# Shaping a Nanobody Against Elongin-B

The starting design was a 122-residue nanobody with no reliably predicted position on its target, Elongin-B. All structures and outcomes here came from comparing computed complexes, and none was measured.

Target sequence: MDVFLMIRRHKTTIFTDAKESSTVFELKRIVEGILKRPPDEQRLYKDDQLLDDGKTLGECGFTSQTARPQAPATVGLAFRAEDTFEALCIEPFSSPPELPDVMKPQDSGSSANEQAVQ

Starting nanobody: QVQLQESGGGLVQAGGSLRLSCAASGSGFSIPIMGWYRQAPGKEREFVATINDGGRTNYADSVKGRFTISRDNAKNTVYLQMNSLKPEDTAVYYCAVALRYLPHRSIYVSYWGQGTQVTVSS

In silico complex, binder last:
């Protein structure tokens, strides 16, 4: 089952899908590929709860019913600065309704019909 | 890293017009979606308009018919033409972009600008 996520830190948001069975650590690997910080320099959060690397996204409460393409769930992200982690800080957007359209087609048929991407 | 430079904000009388610009640098060739958001004092940040790389637009109901979003793909620049301005349009206007990071996977990254103040006096 797929979950749709916004991984957010400061003014940056990563929109991605993942499997409910994927681990928090695997999500940190996606962040590493994009933001170039290794998993041991990352903390991921659901709300204000720190997530354990070995737990699945489903075990953390991300489900296909609550983490949907039109309403993705938020994962908080903090980085380690030298020997301490920064405080979690996400710019306070309550839910910008139109920017995440890059995760879904305007007419759902175009994206659904073109799933074989390179 | 993408850098966003907003410009065009200022003080204007009600009924007036302003044109906001936001240049995105450091992104390479294609930015799939660009947009504008605004935040008035004491309110949550709200959607204003978006435009994709094919020119499809979306607008908030409160600005339809008064605001026009456009983009110059060669300059990676998005514009917001704001006409018939009302005092209710007073806000900090934020540019935002979304980039496709891994084209073979549906992964996008968004960035937000610092904002530009628009003040509409009566």
């Amino acid at each position: 089952m797929d979950v749709f996520l916004m991984i957010r830190r400061h003014k940056t948001t990563i929109f991605t899908d993942a499997k409910e069975s994927s681990t928090v650590f695997e999500l940190k690997r996606i962040v590493e590929g994009i933001l170039k910080r290794p998993p041991d320099e990352q903390r991921l959060y659901k709300d204000d709860q720190l997530l354990d690397d070995g737990k699945t996204l489903g075990e953390c409460g991300f489900t296909s019913q609550t983490a949907r393409p039109q309403a993705p769930a938020t994962v908080g992200l903090a980085f380690r600065a030298e020997d301490t982690f920064e405080a979690l800080c996400i710019e306070p957007f309550s839910s910008p309704p139109e920017l995440p359209d890059v995760m879904k087609p305007q007419d759902s048929g175009s994206s659904a019909n073109e799933q074989a991407v390179q | 890293q993408v850098q966003l430079q907003e410009s065009g904000g200022g003080l204007v009388q009600a009924g007036g017009s302003l044109r906001l610009s936001c240049a995105a640098s450091g992104s390479g060739f294609s930015i799939p979606i660009m947009g504008w958001y605004r935040q008035a004092p004491g309110k949550e940040r709200e959607f204003v308009a978006t435009i994709n790389d094919g020119g499809r637009t979306n607008y908030a109901d409160s600005v339809k018919g008064r605001f026009t979003i456009s983009r110059d793909n060669a300059k990676n620049t998005v514009y917001l033409q704001m006409n018939s301005l009302k005092p209710e349009d007073t806000a900090v206007y934020y540019c935002a972009v979304a980039l496709r990071y891994l084209p073979h996977r549906s992964i996008y990254v968004s960035y937000w600008g610092q904002g530009t103040q628009v003040t509409v006096s009566s």

Residues are numbered sequentially along each chain, without an antibody numbering scheme. Each variant was made from, and compared with, the best design so far, called the template.

## The CDR3 loop

H104Q + Y108E changed two residues in CDR3, the binder's third antigen-binding loop, neither with an assignable partner. The binder with these edits was predicted to underperform the template. It too lacked a dependable pose, so no contact explained the loss.

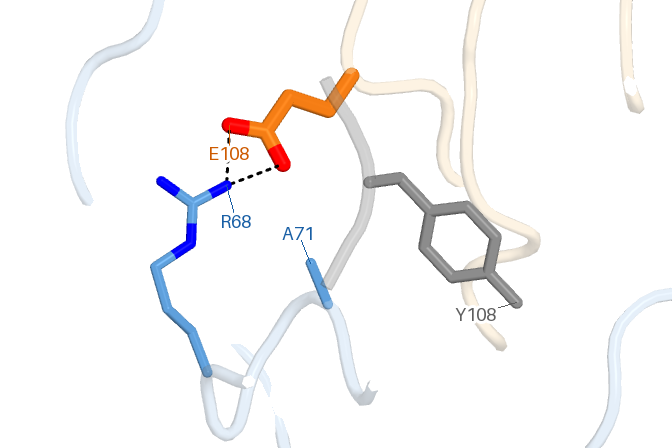
Y108E near target Arg68 and Ala71, with the old binder laid onto the new pose; close-ups show the old side chain gray, the new one orange and target residues blue. Dashes in these pictures mark polar contacts in a single prediction; the description keeps to bonds found in a majority of the models.

I107K + V109A replaced two branched, nonpolar CDR3 residues whose partners were likewise unknown. The prediction was reduced binding. Placement remained uncertain; removing hydrophobic surface may have hurt, but the two edits could not be judged separately.

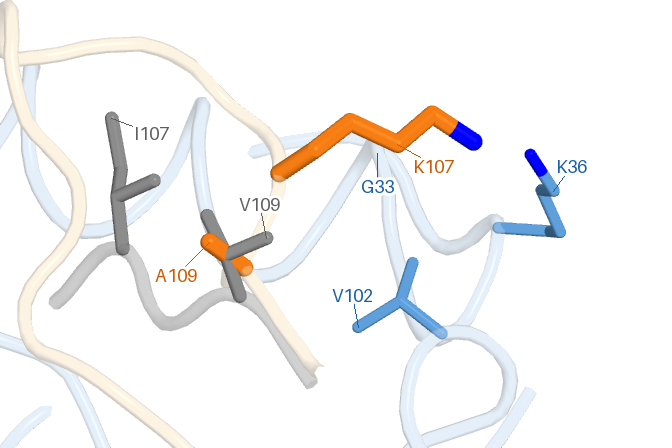
I107K + V109A near target Gly33, Lys36 and Val102, with the old binder laid onto the new pose.

R105P + S110L replaced a charged residue and a small polar one, again without defined contacts. Versus the template, this variant was predicted to be a far stronger binder, and both edits were carried forward.

A clear pose emerged. Binder Leu110 made a backbone-to-backbone hydrogen bond with Thr13 on a target strand and rested against target Phe93, Pro96 and Pro97, while binder Pro105 had no consistent partner. Leucine may have covered that nonpolar patch while proline stiffened the loop, but neither edit could take sole credit.

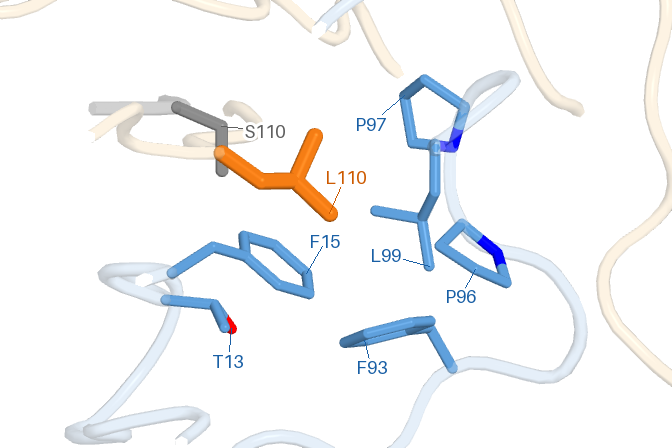
S110L among target Thr13, Phe15, Phe93, Pro96, Pro97 and Leu99.

## The target's strand and neighboring helix

Y101I + Y108F altered two binder tyrosines. Tyr101 had touched Gly33 and Ile34 on a target helix and hydrogen-bonded to the Gly33 backbone. Tyr108 had paired its backbone with target Phe15 and touched target Phe15, Leu99, Val102 and Met103. The computed result was a far worse binder. The pose became uncertain again. Since phenylalanine preserves the ring at 108, losing Tyr101 seemed the likelier cause, though this variant did not isolate it.

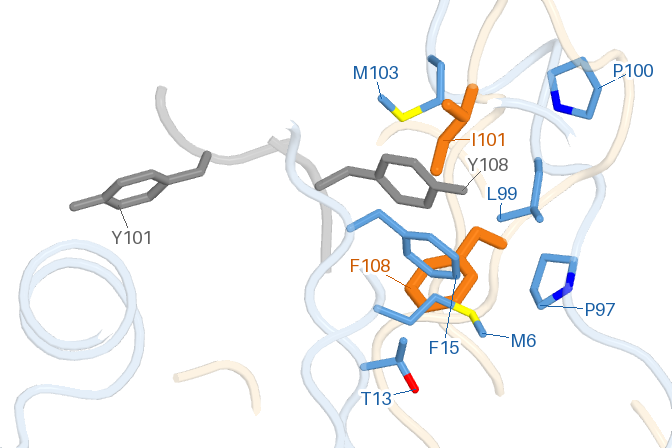
Y101I + Y108F laid onto the template's pose, with target Met6, Thr13, Phe15, Pro97, Leu99, Pro100 and Met103.

Y111F removed the hydroxyl from a binder ring that lay against target Thr12. The binder with this edit was predicted to outbind the template and took its place. Phe111 kept that contact and also reached target Leu35, suggesting that a wholly nonpolar ring better suited the space between strand and helix.

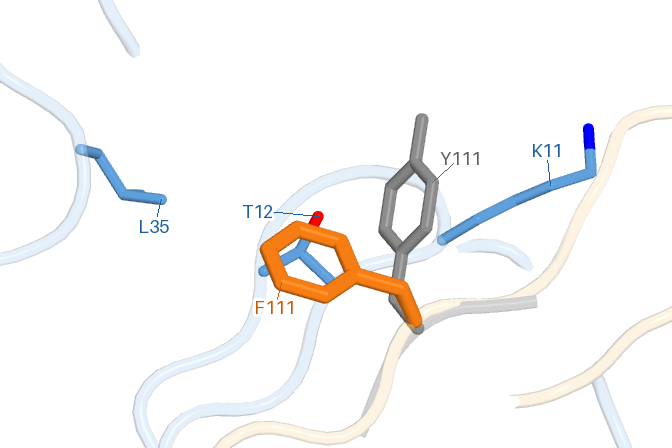
Y111F beside target Lys11, Thr12 and Leu35.

V109M lengthened a binder side chain that rested on target Ile14. The predicted effect was reduced binding. Met109 touched target Thr12 as well as Ile14, but binder Tyr108 lost target Leu99. Compact, branched valine favors an extended backbone and may have fitted beside the strand better than flexible methionine, despite reaching less far.

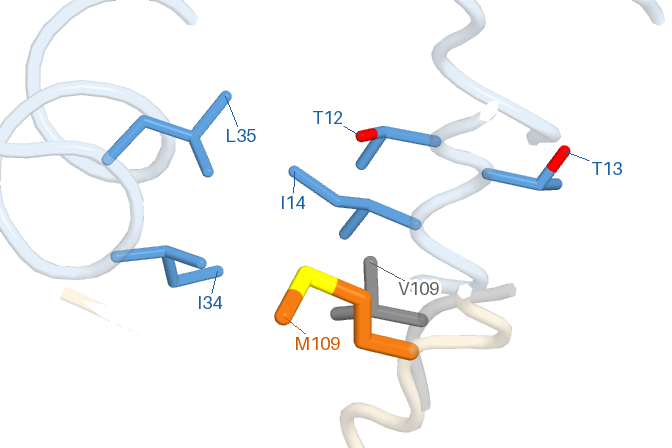
V109M with target Thr12, Thr13, Ile14, Ile34 and Leu35.

L110A + F111Y trimmed binder Leu110, then lying against target Phe15 and Pro96, and restored the hydroxyl to the ring touching target Thr12 and Leu35. Against the template, this variant was expected to be much the weaker binder.

Ala110 kept only its backbone bond to target Thr13, and Tyr111 touched only Thr12. Binder Tyr108 gained target Val102, but binder Phe29 and Tyr101 lost target Ile34 and Gly33, respectively. The loss exceeded the earlier gain from Y111F, suggesting that the leucine side chain also mattered.

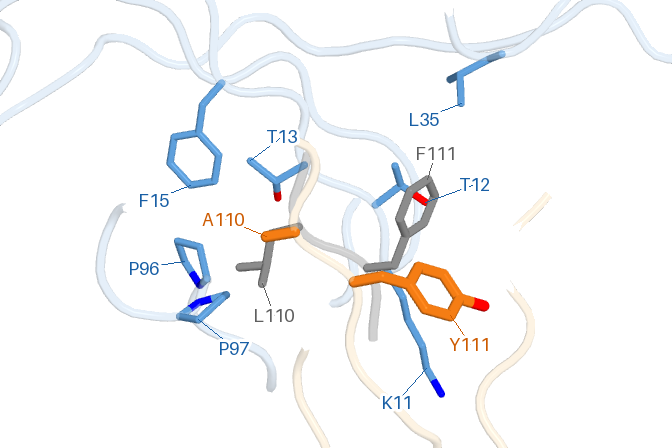
L110A + F111Y with target Lys11, Thr12, Thr13, Phe15, Leu35, Pro96 and Pro97.

## The surface around target Pro100 and Met103

R100G removed a binder side chain that only grazed target Val102 and Met103. The modelled outcome was a far worse binder. Gly100 still brushed Met103, and binder Leu110 lost target Pro96. These small changes hardly explained the loss; arginine may have supported the loop's shape or supplied a useful charge.

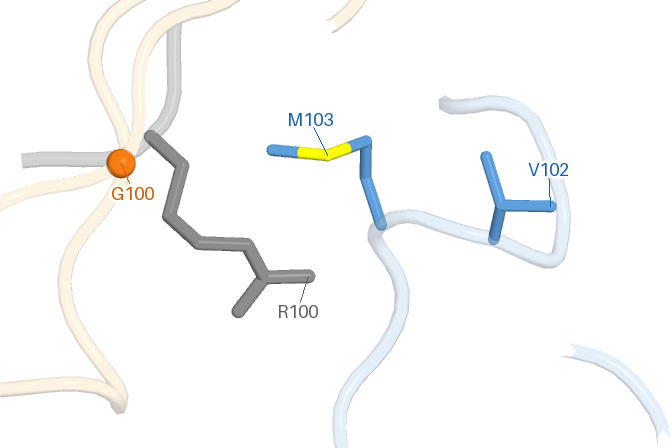
R100G near target Val102 and Met103.

A98L enlarged the binder residue sitting against target Pro100. With this edit the binder was predicted to outperform the template, so Leu98 was kept. It touched the same proline, while binder Tyr108 traded target Leu99 for Val102 and binder Leu110 lost target Pro96. The larger hydrocarbon side chain probably covered the proline ring more fully.

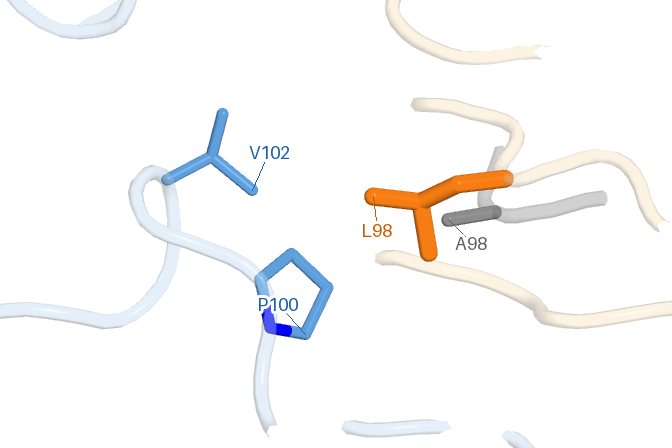
A98L beside target Pro100 and Val102.

Y108V removed the binder ring that touched target Phe15, Val102 and Met103. The prediction was essentially unchanged binding, and the template kept tyrosine. Val108 lost the latter two contacts but retained both packing and the backbone hydrogen bond with Phe15, which appeared to be this position's main contribution.

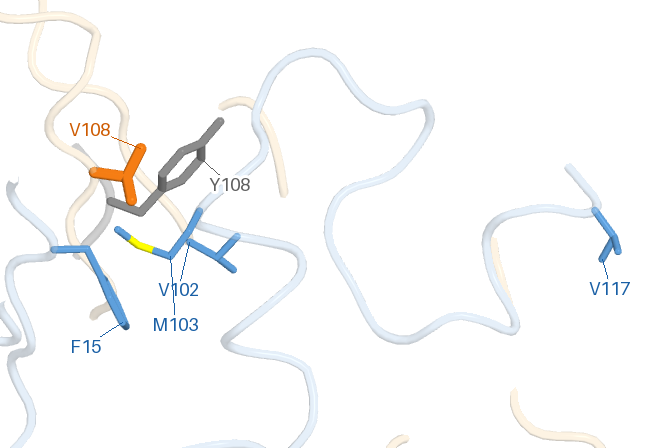
Y108V with target Phe15, Val102, Met103 and Val117.

## Contacts at target Gly33 and Ile34

F29N put a small amide in place of a ring in the binder's first loop, CDR1, that leaned on target Ile34. Relative to the template, the variant was predicted to bind far more weakly. Asn29 found no lasting partner, the pose shifted, and binder Leu98 left target Pro100. The hydrophobic ring had probably helped orient the whole nanobody.

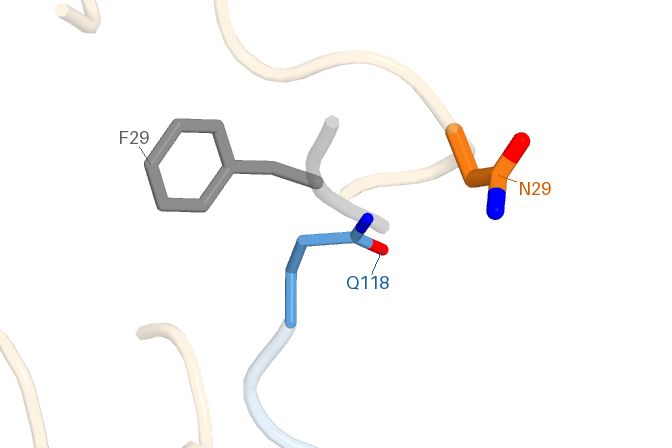
F29N near target Gln118, with the old binder laid onto the new pose.

Y101F + L110M changed the binder tyrosine at target Gly33 and Ile34 and the leucine now lying on target Pro97. The computed result was a far worse binder.

Met110 preserved the Pro97 contact and the backbone bond to target Thr13. Phe101 kept Ile34 but lost both its packing and its hydrogen bond with Gly33. Target Ile34 also lost binder Phe29 and gained binder Ile107. The missing hydroxyl was a plausible cause, although methionine could have contributed.

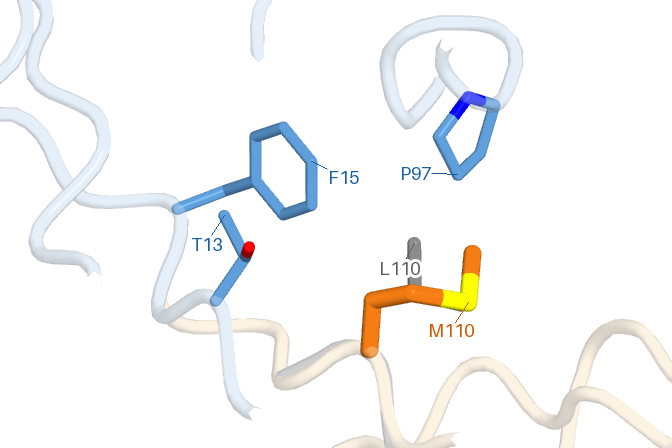
L110M with target Thr13, Phe15 and Pro97.

## Along CDR3, from its base to the paired strand

R100F placed an aromatic ring where binder Arg100 had no persistent contact in this template. The edited binder was predicted to underperform by a wide margin.

Phe100 met target Glu114 in a shifted pose. Binder Arg45 and Gln114 picked up target Phe93 and Lys11, respectively, binder Tyr108 traded target Val102 for Leu99, and binder Phe29 left target Ile34. With both glycine and phenylalanine faring badly, arginine seemed to support the interface indirectly.

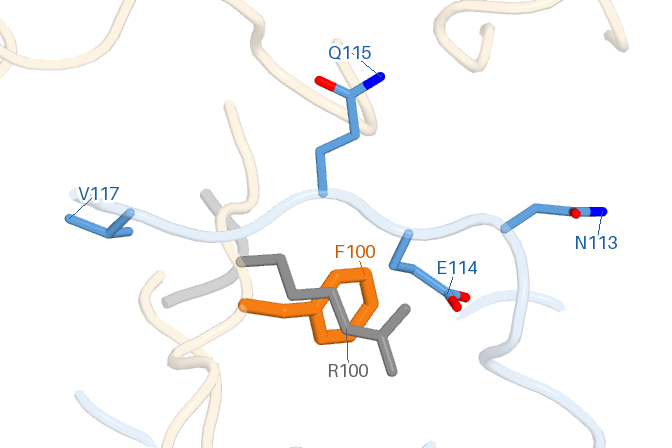
R100F near target Asn113, Glu114, Gln115 and Val117.

L98G stripped away the binder side chain covering target Pro100. This was predicted to reduce binding. Gly98 merely skimmed target Met103 and the pose moved, with binder Tyr108 losing target Val102 and binder Ile107 gaining target Ile34. Leucine's advantage over both alanine and glycine suggested that nonpolar bulk was useful here.

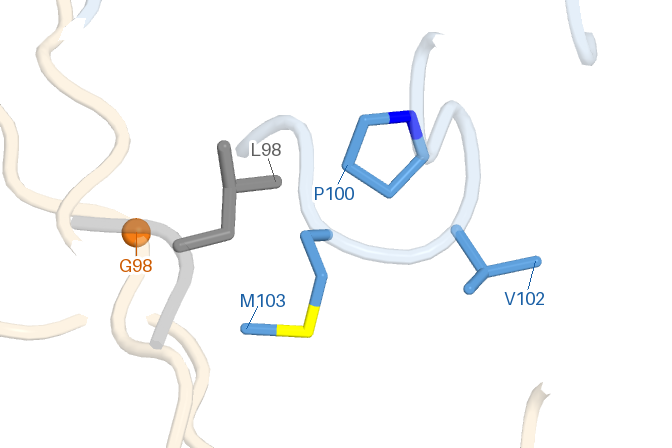
L98G with target Pro100, Val102 and Met103.

I107Y + Y108P changed binder Ile107, which touched target Thr16, and binder Tyr108, which paired with target Phe15 and reached Val102 and Met103. Versus the template, this variant was expected to be far weaker. It had no trustworthy pose. Proline lacks a backbone amide hydrogen and fits strands poorly, so it may have disrupted the pairing, though the bulkier residue at 107 could not be excluded.

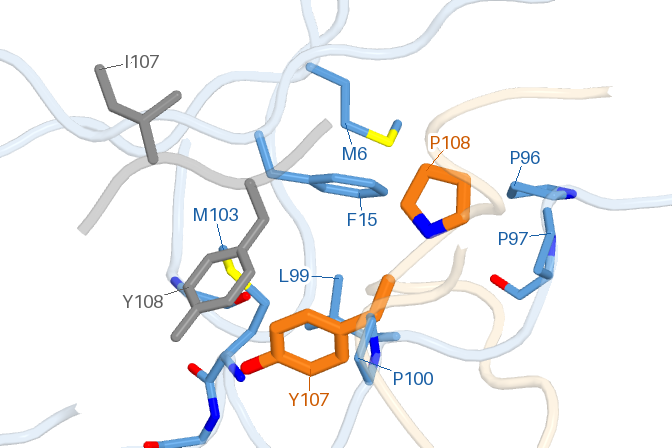
I107Y + Y108P laid onto the template's pose, with target residues including Phe15, Pro96, Pro97, Leu99, Pro100 and Met103.

H104N replaced a binder histidine that made only glancing contact with target Ile30. The modelled outcome was little or no change in binding, and histidine stayed. Asn104 had no regular partner, while binder Ile107 gained target Ile34 and binder Leu98 lost target Pro100. Position 104 appeared to be peripheral.

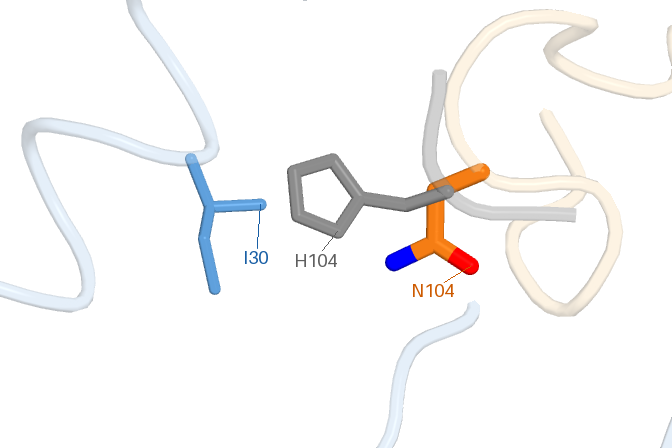
H104N near target Ile30.

V109T exchanged a methyl group for a hydroxyl on the binder residue against target Ile14. The binder with this edit was predicted to fall far short of the template. Thr109 still touched Ile14, while target Ile34 lost binder Phe29 and gained binder Ile107. Threonine nearly matches valine in shape, so burying a polar group against hydrocarbon was the likely cost.

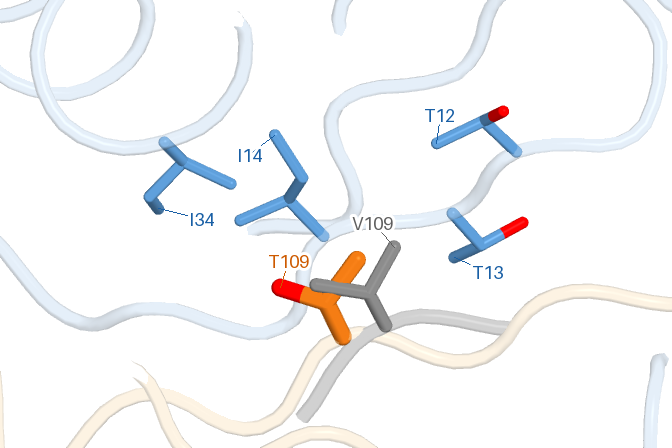
V109T with target Thr12, Thr13, Ile14 and Ile34.

## The whole interface

The best design carried A98L + R105P + S110L + Y111F. It had a confidently modelled interface and was predicted to bind far better than the start.

Final nanobody: QVQLQESGGGLVQAGGSLRLSCAASGSGFSIPIMGWYRQAPGKEREFVATINDGGRTNYADSVKGRFTISRDNAKNTVYLQMNSLKPEDTAVYYCAVLLRYLPHPSIYVLFWGQGTQVTVSS

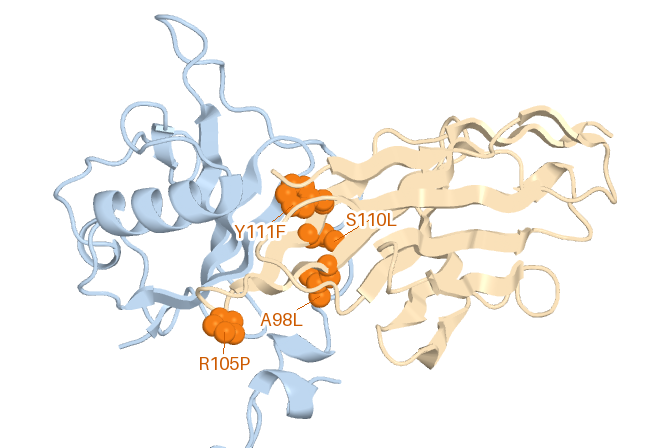
The final complex, with the target pale blue, the binder pale orange and side chains that differ from the start as orange spheres.

The predictions favored a binder that ran alongside the target's strand, with the backbones of Tyr108, Leu110 and Trp112 hydrogen-bonded to target Phe15, Thr13 and Lys11, respectively. In the binder's framework, Gly113 added a hydrogen bond to Lys11, and Glu44 touched target Ser94.

Along this stretch they favored nonpolar side chains: compact valine at 109 against target Ile14, leucine at 110 against target Pro97, and phenylalanine at 111 between target Thr12 and Leu35. Position 108 accepted tyrosine or valine. Around it, the preferred binder had Leu98 on target Pro100, Phe29 on target Ile34, and Tyr101 offering both a ring and a hydrogen bond to the target's helix. It also kept Arg100, despite its scant contact, and Pro105, whose effect was never isolated.

The predictions argued against a polar or longer side chain at binder position 109, shrinking 29, 98 or 110, and replacing Arg100. Less certainly, because the edits came in pairs, they argued against losing the Tyr101 hydroxyl or putting proline into the paired strand.